# Fitting a helical minibinder to a MerR-type domain

This site asks a binder to do two kinds of chemistry at once. Leucines and a tyrosine offer nonpolar surface to cover, but they lie among acidic side chains, arginines, a glutamine and a histidine, polar groups that are costly to take out of water without a partner.

The target is an HTH merR-type domain-containing protein from Paracoccaceae, and the binder is a 75-residue minibinder that meets it mainly through helices 2 and 3. All structures and binding effects here come from computation, not measurement.

Target sequence: MTRFYSETEVVARIDELTPGRLHGFLRSRVVVPVEAGDGARYRDADLARLQLLCHLIDCYDLRDDALSLVMSLVDQLNTARGDMRAVMQVLAEQPDELRQRLHADIRARRG

Starting binder: PSELLRELEGMRRRLEAKVAEAARAGEPVSLAEERKHKKEFLAFRKKYPNPTPEEQEAINAYKIILLGAELAHVL

Predicted structure:
Amino acid sequence: MTRFYSETEVVARIDELTPGRLHGFLRSRVVVPVEAGDGARYRDADLARLQLLCHLIDCYDLRDDALSLVMSLVDQLNTARGDMRAVMQVLAEQPDELRQRLHADIRARRG
Amino acid sequence: PSELLRELEGMRRRLEAKVAEAARAGEPVSLAEERKHKKEFLAFRKKYPNPTPEEQEAINAYKIILLGAELAHVL
């Protein structure tokens, strides 16, 4: 079962997260929780993201546009990592002969 | 080394030990543990508000390690 947290629960679990900070994150859309009839629901991944956002503010004094820029780069990196993971899975499913040739070709391109 | 650098080295060793322990277990440092190190660092920054440029360089290195631990949960 997927664990969901309410707004009250996420604020309680993350010391540096205030309702004001959370509302700012929601307005700028650097975090987008699941919407339910009784309000927003946050997943474990959302908690990790909220803690990173607070860390960037507290330790690096990032604000508004800079914060959004960093989170955009994080998201792009995750997409690239996910794409690479999918490619590696497809490669692992190939016959041994083809897989060995592909590994040799990749190694040659890397130098 | 200055009192600041000596204290920072202790903080860095403790953080690196937790990162290494987590790596051996195959998981990131827990979010709760990261918050402990963050609080310690913020208190340290208040204690030493005027680092020299060399001290600031060491502080920046520590900040990168702490950020890396945070990033492990979102990447």
């Amino acid at each position: 079962m997927t664990r969901f947290y309410s707004e009250t629960e996420v604020v309680a679990r993350i010391d540096e997260l205030t309702p004001g900070r959370l509302h700012g994150f929601l307005r700028s859309r650097v975090v987008v929780p699941v919407e339910a009839g009784d309000g927003a629901r946050y997943r474990d991944a959302d908690l990790a993201r909220l803690q990173l956002l607070c860390h960037l503010i507290d330790c690096y004094d990032l604000r508004d546009d800079a914060l959004s820029l960093v989170m955009s780069l994080v998201d792009q990196l995750n997409t690239a990592r996910g794409d690479m993971r999918a490619v590696m899975q497809v490669l692992a499913e190939q016959p041994d002969e083809l897989r060995q040739r592909l590994h040799a070709d990749i190694r040659a391109r890397r130098g | 080394p200055s009192e600041l650098l000596r204290e920072l080295e202790g903080m860095r060793r403790r953080l690196e030990a937790k990162v290494a322990e987590a790596a051996r277990a195959g998981e990131p440092v827990s979010l709760a543990e990261e918050r402990k190190h963050k609080k310690e660092f913020l208190a340290f920054r208040k204690k030493y508000p005027n680092p020299t440029p060399e001290e600031q360089e060491a502080i920046n290195a520590y900040k990168i390690i702490l950020l890396g631990a945070e990033l492990a949960h979102v990447l």

Each step edits the reference, meaning the best design so far. Edits always refer to binder residues.

## 1. K63I/L66K

On binder helix 3, Lys63 hydrogen-bonds to the backbone of target Cys59 and lies against target Tyr60, while binder Leu66 rests on target His55. Swapping in K63I/L66K is predicted to leave a much weaker binder.

The variant has no reliable bound arrangement. Losing the lysine's hydrogen bond or putting a charge beside target His55 could be responsible.

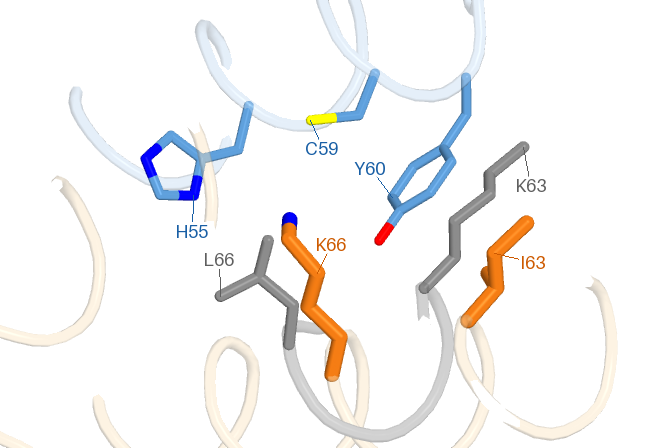
K63I/L66K near target His55, Cys59 and Tyr60, with old side chains in gray, new ones in orange and target residues in blue. Dashes in these pictures mark polar contacts in a single prediction; the description keeps to bonds found in a majority of the models.

## 2. K63L/L75Q

Binder Lys63 now becomes leucine, and the terminal Leu75, which contacts target Leu77 and Arg81, becomes glutamine. On a quick pass, the pair seems to hurt predicted binding badly.

Again the binder cannot be placed with confidence. Glutamine may be a poor partner for target Leu77, but the two effects cannot be separated.

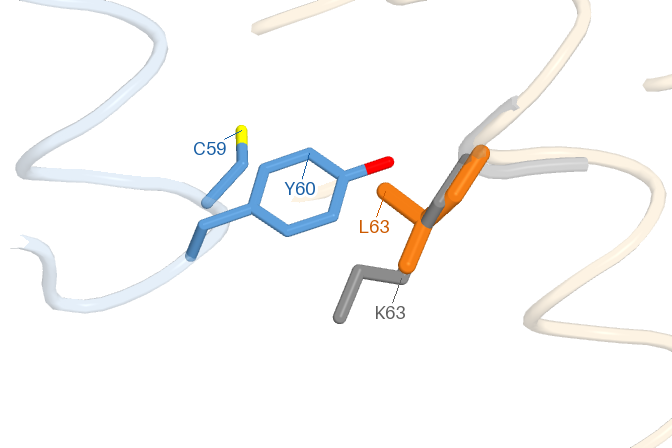
K63L, laid onto the reference pose, beside target Cys59 and Tyr60.

## 3. K38P/K63W

Lys38, on binder helix 2, forms salt bridges with target Glu16 and Asp58. It becomes proline, while tryptophan replaces Lys63 beside target Tyr60. The computed verdict is sharply reduced binding.

No dependable pose emerges. Proline removes the charge and tends to disrupt helices, a plausible cause, though the bulky tryptophan may contribute.

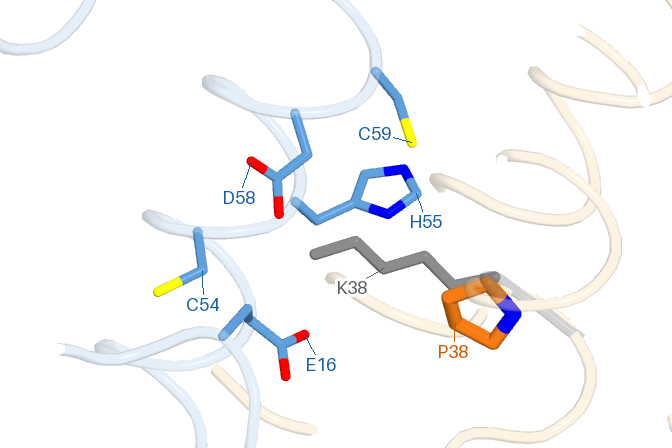
K38P, laid onto the reference pose, near target Glu16, His55, Asp58 and Cys59.

## 4. R45S/E70Q

Binder Arg45, on helix 2, has no lasting target contact. Glu70, on helix 3, hydrogen-bonds to target Gln51 and leans on target His55. The modelled binding outlook for R45S/E70Q is likely positive, and this variant becomes the reference.

Ser45 also lacks a steady partner, while Gln70 lies against target Gln51 and His55. A neutral amide may be cheaper to bury than a carboxylate, although R45S could share the credit.

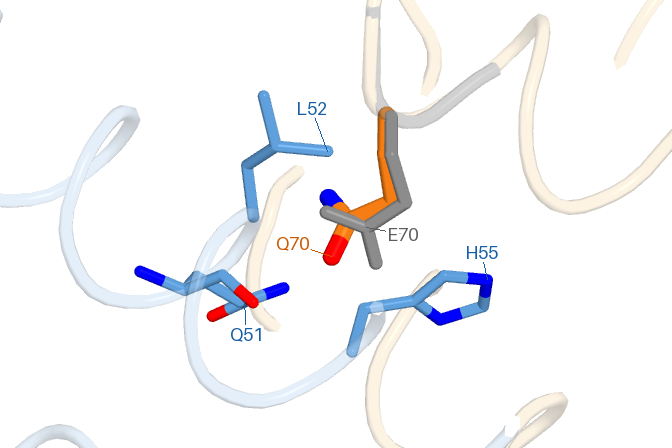
E70Q with target Gln51, Leu52 and His55.

## 5. L42D/L67I

Binder Leu42, on helix 2, touches target Asp58, and Leu67, on helix 3, touches target Tyr60. The L42D/L67I variant's predicted affinity appears far lower than the reference's.

Its placement is too uncertain to read contacts from. Repulsion between the new aspartate and target Asp58 is a reasonable suspect.

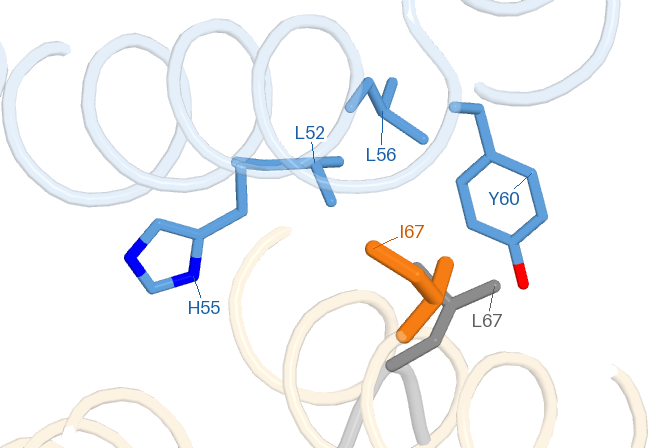
L67I with target Leu52, His55, Leu56 and Tyr60.

## 6. R35L/L42V

Arg35, on binder helix 2, hydrogen-bonds to target Gln51 and the backbone of target Arg13. It changes along with Leu42, the neighbor of target Asp58. Introducing R35L/L42V is expected to weaken binding greatly.

Leu35 merely rests against target Asp15, and Val42 makes no steady contact. The arginine probably ties two parts of the site together in a way leucine cannot, and the shorter valine may add to the loss.

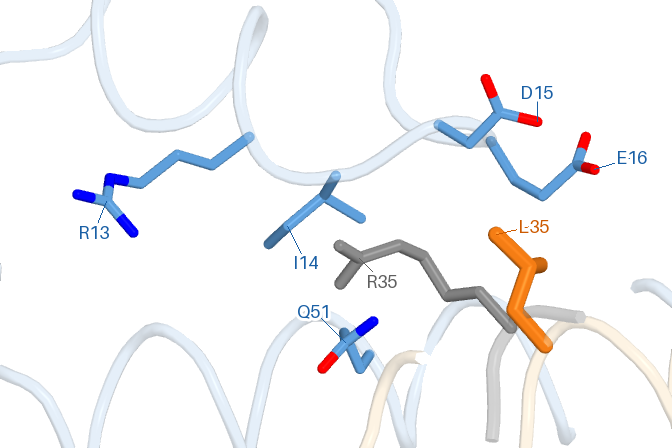
R35L with target Arg13, Asp15, Glu16 and Gln51.

## 7. N60D/I64E

Both positions are peripheral on binder helix 3: Asn60 has no persistent partner, and Ile64 only grazes target Tyr60. The predicted outlook for N60D/I64E is favorable, so both edits join the reference.

Asp60 and Glu64 engage the target no more than their predecessors, so the contacts do not explain the gain.

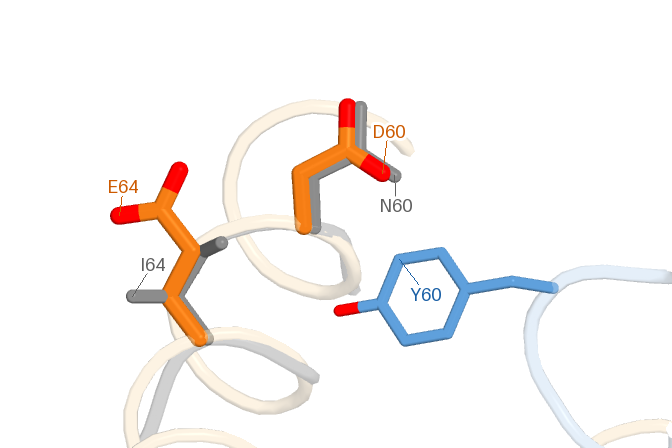
N60D/I64E with target Tyr60.

## 8. K38H/L75S

These edits replace binder Lys38, salt-bridged to target Glu16 and Asp58, and binder Leu75, which covers target Leu77 and Arg81. At first look, K38H/L75S seems to damage modelled binding severely.

His38 hydrogen-bonds to target Asp58 but forms neither salt bridge, and Ser75 just brushes target Asn78. Binder Glu34 gains a hydrogen bond to target Gln51, from which binder Leu31 loosens. A mostly neutral histidine and a small serine probably give up too much charge pairing and nonpolar surface.

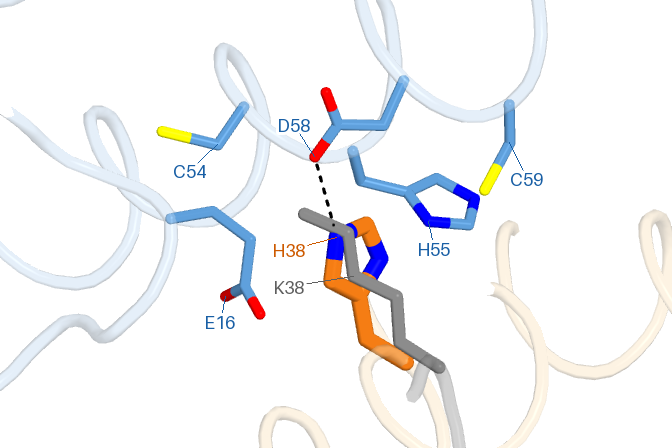
K38H with target Glu16, His55, Asp58 and Cys59.

## 9. E34D/L67V

Glu34, on binder helix 2, scarcely reaches target Gln51, while binder Leu67 sits on target Tyr60. The predicted verdict on E34D/L67V is essentially unchanged binding, and the reference stays.

Asp34 remains marginal, and Val67 contacts target His55 and Tyr60. Tolerance of a branched valine hints that L42D, more than L67I, is the trouble in step 5.

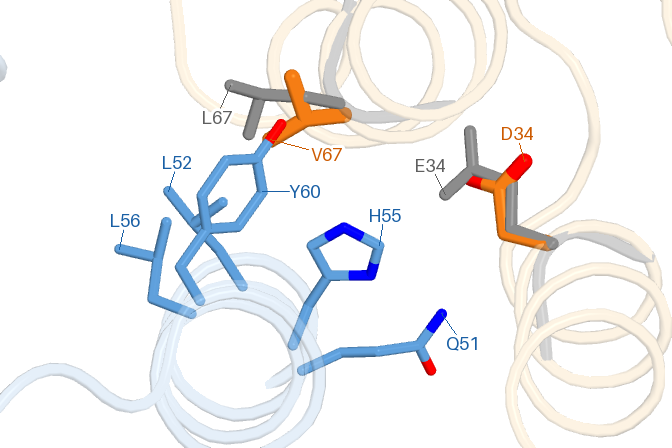
E34D/L67V with target Gln51, His55 and Tyr60.

## 10. R35K/V74F

Binder Arg35 links target Arg13 and Gln51. Binder Val74, late in helix 3, nestles against target Ala48 and Leu52 and makes a backbone hydrogen bond to target Asn78. The computed binding outlook for R35K/V74F is strongly negative.

Lys35 instead forms a salt bridge with target Asp15, and Phe74 meets Arg49, Leu52 and Val74 of the target. Charge alone may not replace arginine's hydrogen bonds, and the ring may be too large for valine's place.

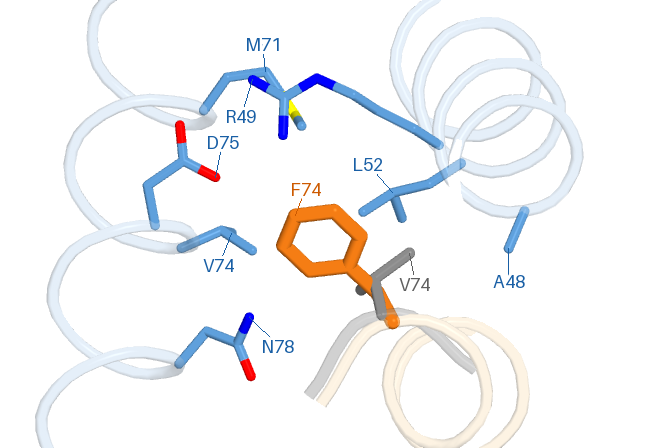
Binder edit V74F with target Ala48, Arg49, Leu52, Val74 and Asn78.

## 11. L31T/H73M

Leu31, on binder helix 2, covers target Ala48 and Gln51, while His73, on helix 3, skims target Ala48. The modelled affinity of L31T/H73M seems far below that of the reference.

Both new residues make only glancing contact. Binder Arg35 leaves target Gln51 for a salt bridge with target Asp15, and new contacts from binder Glu34 and Gln70 apparently fail to compensate. Leucine's bulk may help seat this end of helix 2.

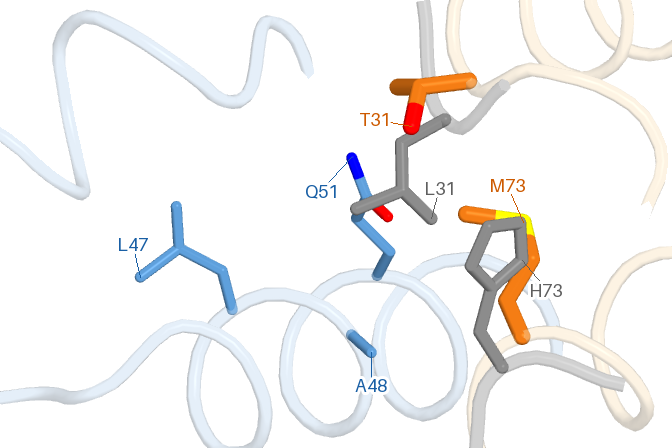
L31T/H73M with target Leu47, Ala48 and Gln51.

## 12. E34V/H73N

Binder Glu34 and His73 lie just within reach of target Gln51 and Ala48, respectively. Swapping in E34V/H73N is predicted to give a stronger binder, and both edits are carried forward.

Val34 and Asn73 stay on the fringe, but other contacts shift. Binder Leu31 gains target Leu47, and binder Gln70 adds a hydrogen bond to target Gln51 and contact with target Leu52, while binder Leu42 eases off target Asp58. The benefit may be indirect, through better seating of neighbors.

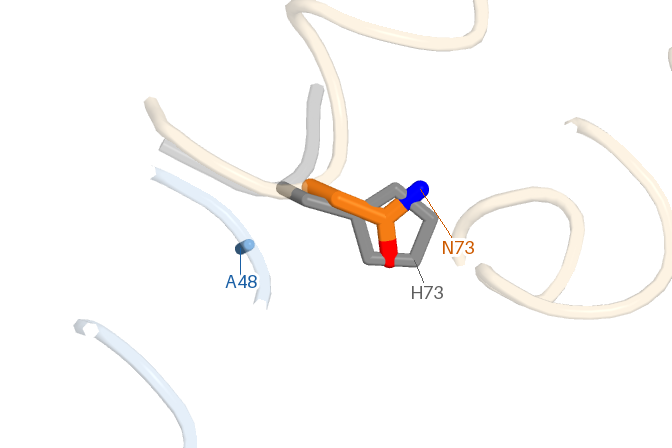
H73N beside target Ala48.

## 13. Q70Y/L71D

Binder Gln70 now hydrogen-bonds to target Gln51 and His55, and both it and binder Leu71 touch target Leu52. A quick reading of Q70Y/L71D suggests heavy harm to predicted binding.

Tyr70 keeps only the hydrogen bond to target His55, and Asp71 trades target Leu52 for a salt bridge with target Arg81. Binder Leu31, Arg35 and Leu75 also lose contacts, suggesting that the added bulk, the new charge or both displace the binder.

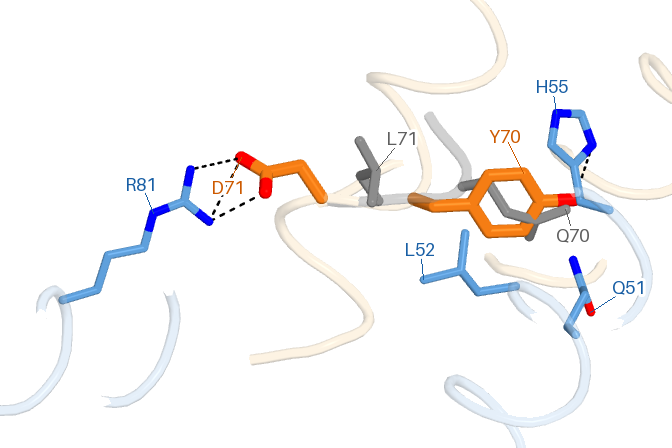
Q70Y/L71D with target Gln51, Leu52, His55 and Arg81.

## 14. N73I/L75M

Binder Asn73 grazes target Ala48, and binder Leu75 rests on target Leu77 and Arg81. The modelled verdict on N73I/L75M is reduced binding.

Ile73 stays marginal, while Met75 spreads across target Val74, Leu77, Asn78 and Arg81. These broader contacts do not account for the decline.

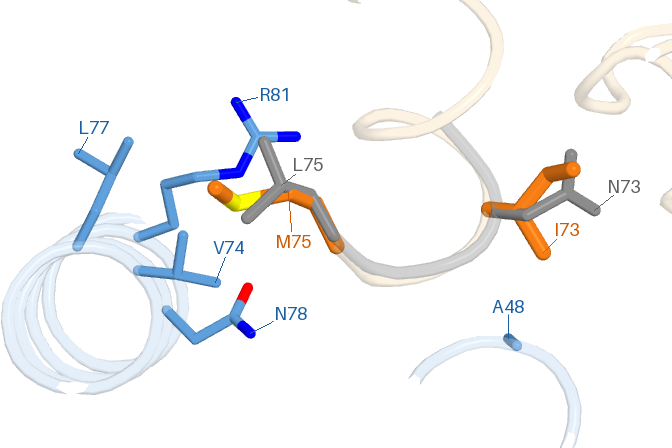
N73I/L75M with target Ala48, Val74, Leu77, Asn78 and Arg81.

## 15. L42M/K63M

Binder Leu42 now only brushes target Asp58 and Cys59, while binder Lys63 still bonds to the Cys59 backbone and lies along target Tyr60. The computed outlook for L42M/K63M is likely neutral, so the reference is kept.

Met42 contacts target Asp58. Met63 lies against target Cys59 and Tyr60 and retains the backbone hydrogen bond to the latter. The lysine's charge thus looks dispensable here, perhaps because methionine mimics its long, unbranched shape.

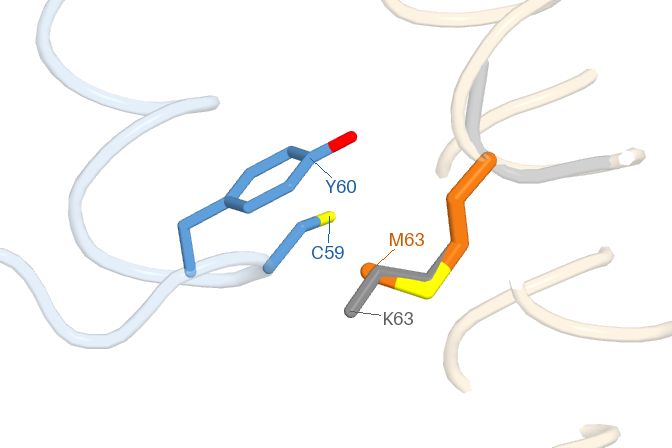
K63M with target Cys59 and Tyr60.

## 16. K39T/Q70S

Lys39, on binder helix 2, forms a salt bridge with target Asp15, and binder Gln70 engages target Gln51, Leu52 and His55. The predicted affinity of K39T/Q70S appears about the same as the reference's, and neither edit is kept.

Thr39 loses steady contact, while Ser70 still hydrogen-bonds to target His55. Binder Leu42 and Leu67 pick up target Asp58 and His55, respectively, which may offset the losses.

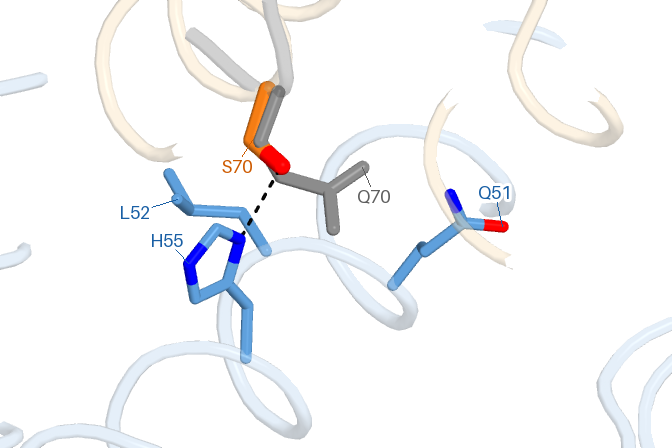
Q70S with target Gln51, Leu52 and His55.

## 17. L66M/Q70W

Binder Leu66 and Gln70 both touch target His55, with Gln70 also reaching target Gln51 and Leu52. Putting in L66M/Q70W is expected to leave a far weaker binder.

Met66 keeps its contact. Trp70 hydrogen-bonds to target His55 but not Gln51, and binder Leu31 loses its hold on target Leu47 and Gln51. As in step 13, a large ring here may pry helix 2 away.

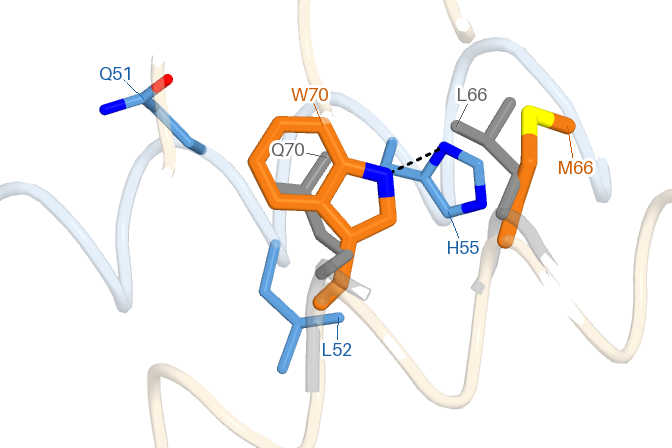
L66M/Q70W with target Gln51, Leu52 and His55.

## The final design and what the target wants

The best design is the reference from step 12, carrying E34V/R45S/N60D/I64E/E70Q/H73N. It is predicted to bind far better than the start, with a confidently modelled interface.

Final binder: PSELLRELEGMRRRLEAKVAEAARAGEPVSLAEVRKHKKEFLAFSKKYPNPTPEEQEAIDAYKEILLGAQLANVL

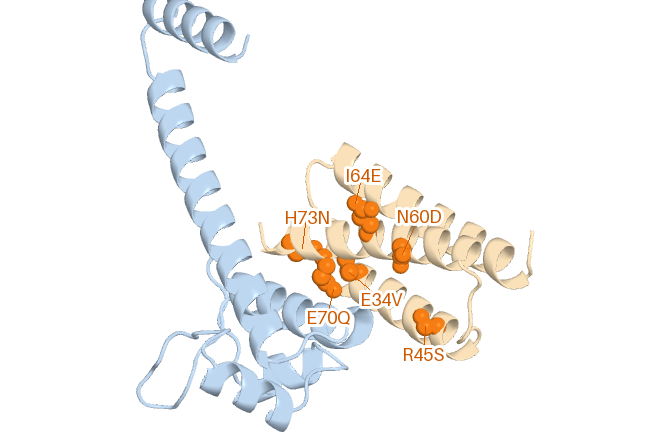
The final complex, with the target in pale blue, the binder in pale orange and side chains that differ from the start as orange spheres.

Because every step pairs two edits, preferences at single positions are inferences. On binder helix 2, the predictions favor leucine at 31 against target Leu47, Ala48 and Gln51, arginine at 35 to link target Arg13 and Gln51, and lysine at 38 for target Glu16 and Asp58. Binder Phe41 covers target Cys59 but is never varied.

On binder helix 3 and its tail, they favor a long, unbranched side chain at 63 and a neutral, polar one of modest size at 70, facing target His55. Aliphatic residues suit 66, 67, 71, 74 and 75. Most retained edits lie at or beyond the rim of the interface, which appears to be the safest place to explore.

The predictions argue against large rings at binder positions 70 and 74, acids at 42 and 71, proline or histidine at 38, and polar replacements for the leucines at 31, 66 and 75.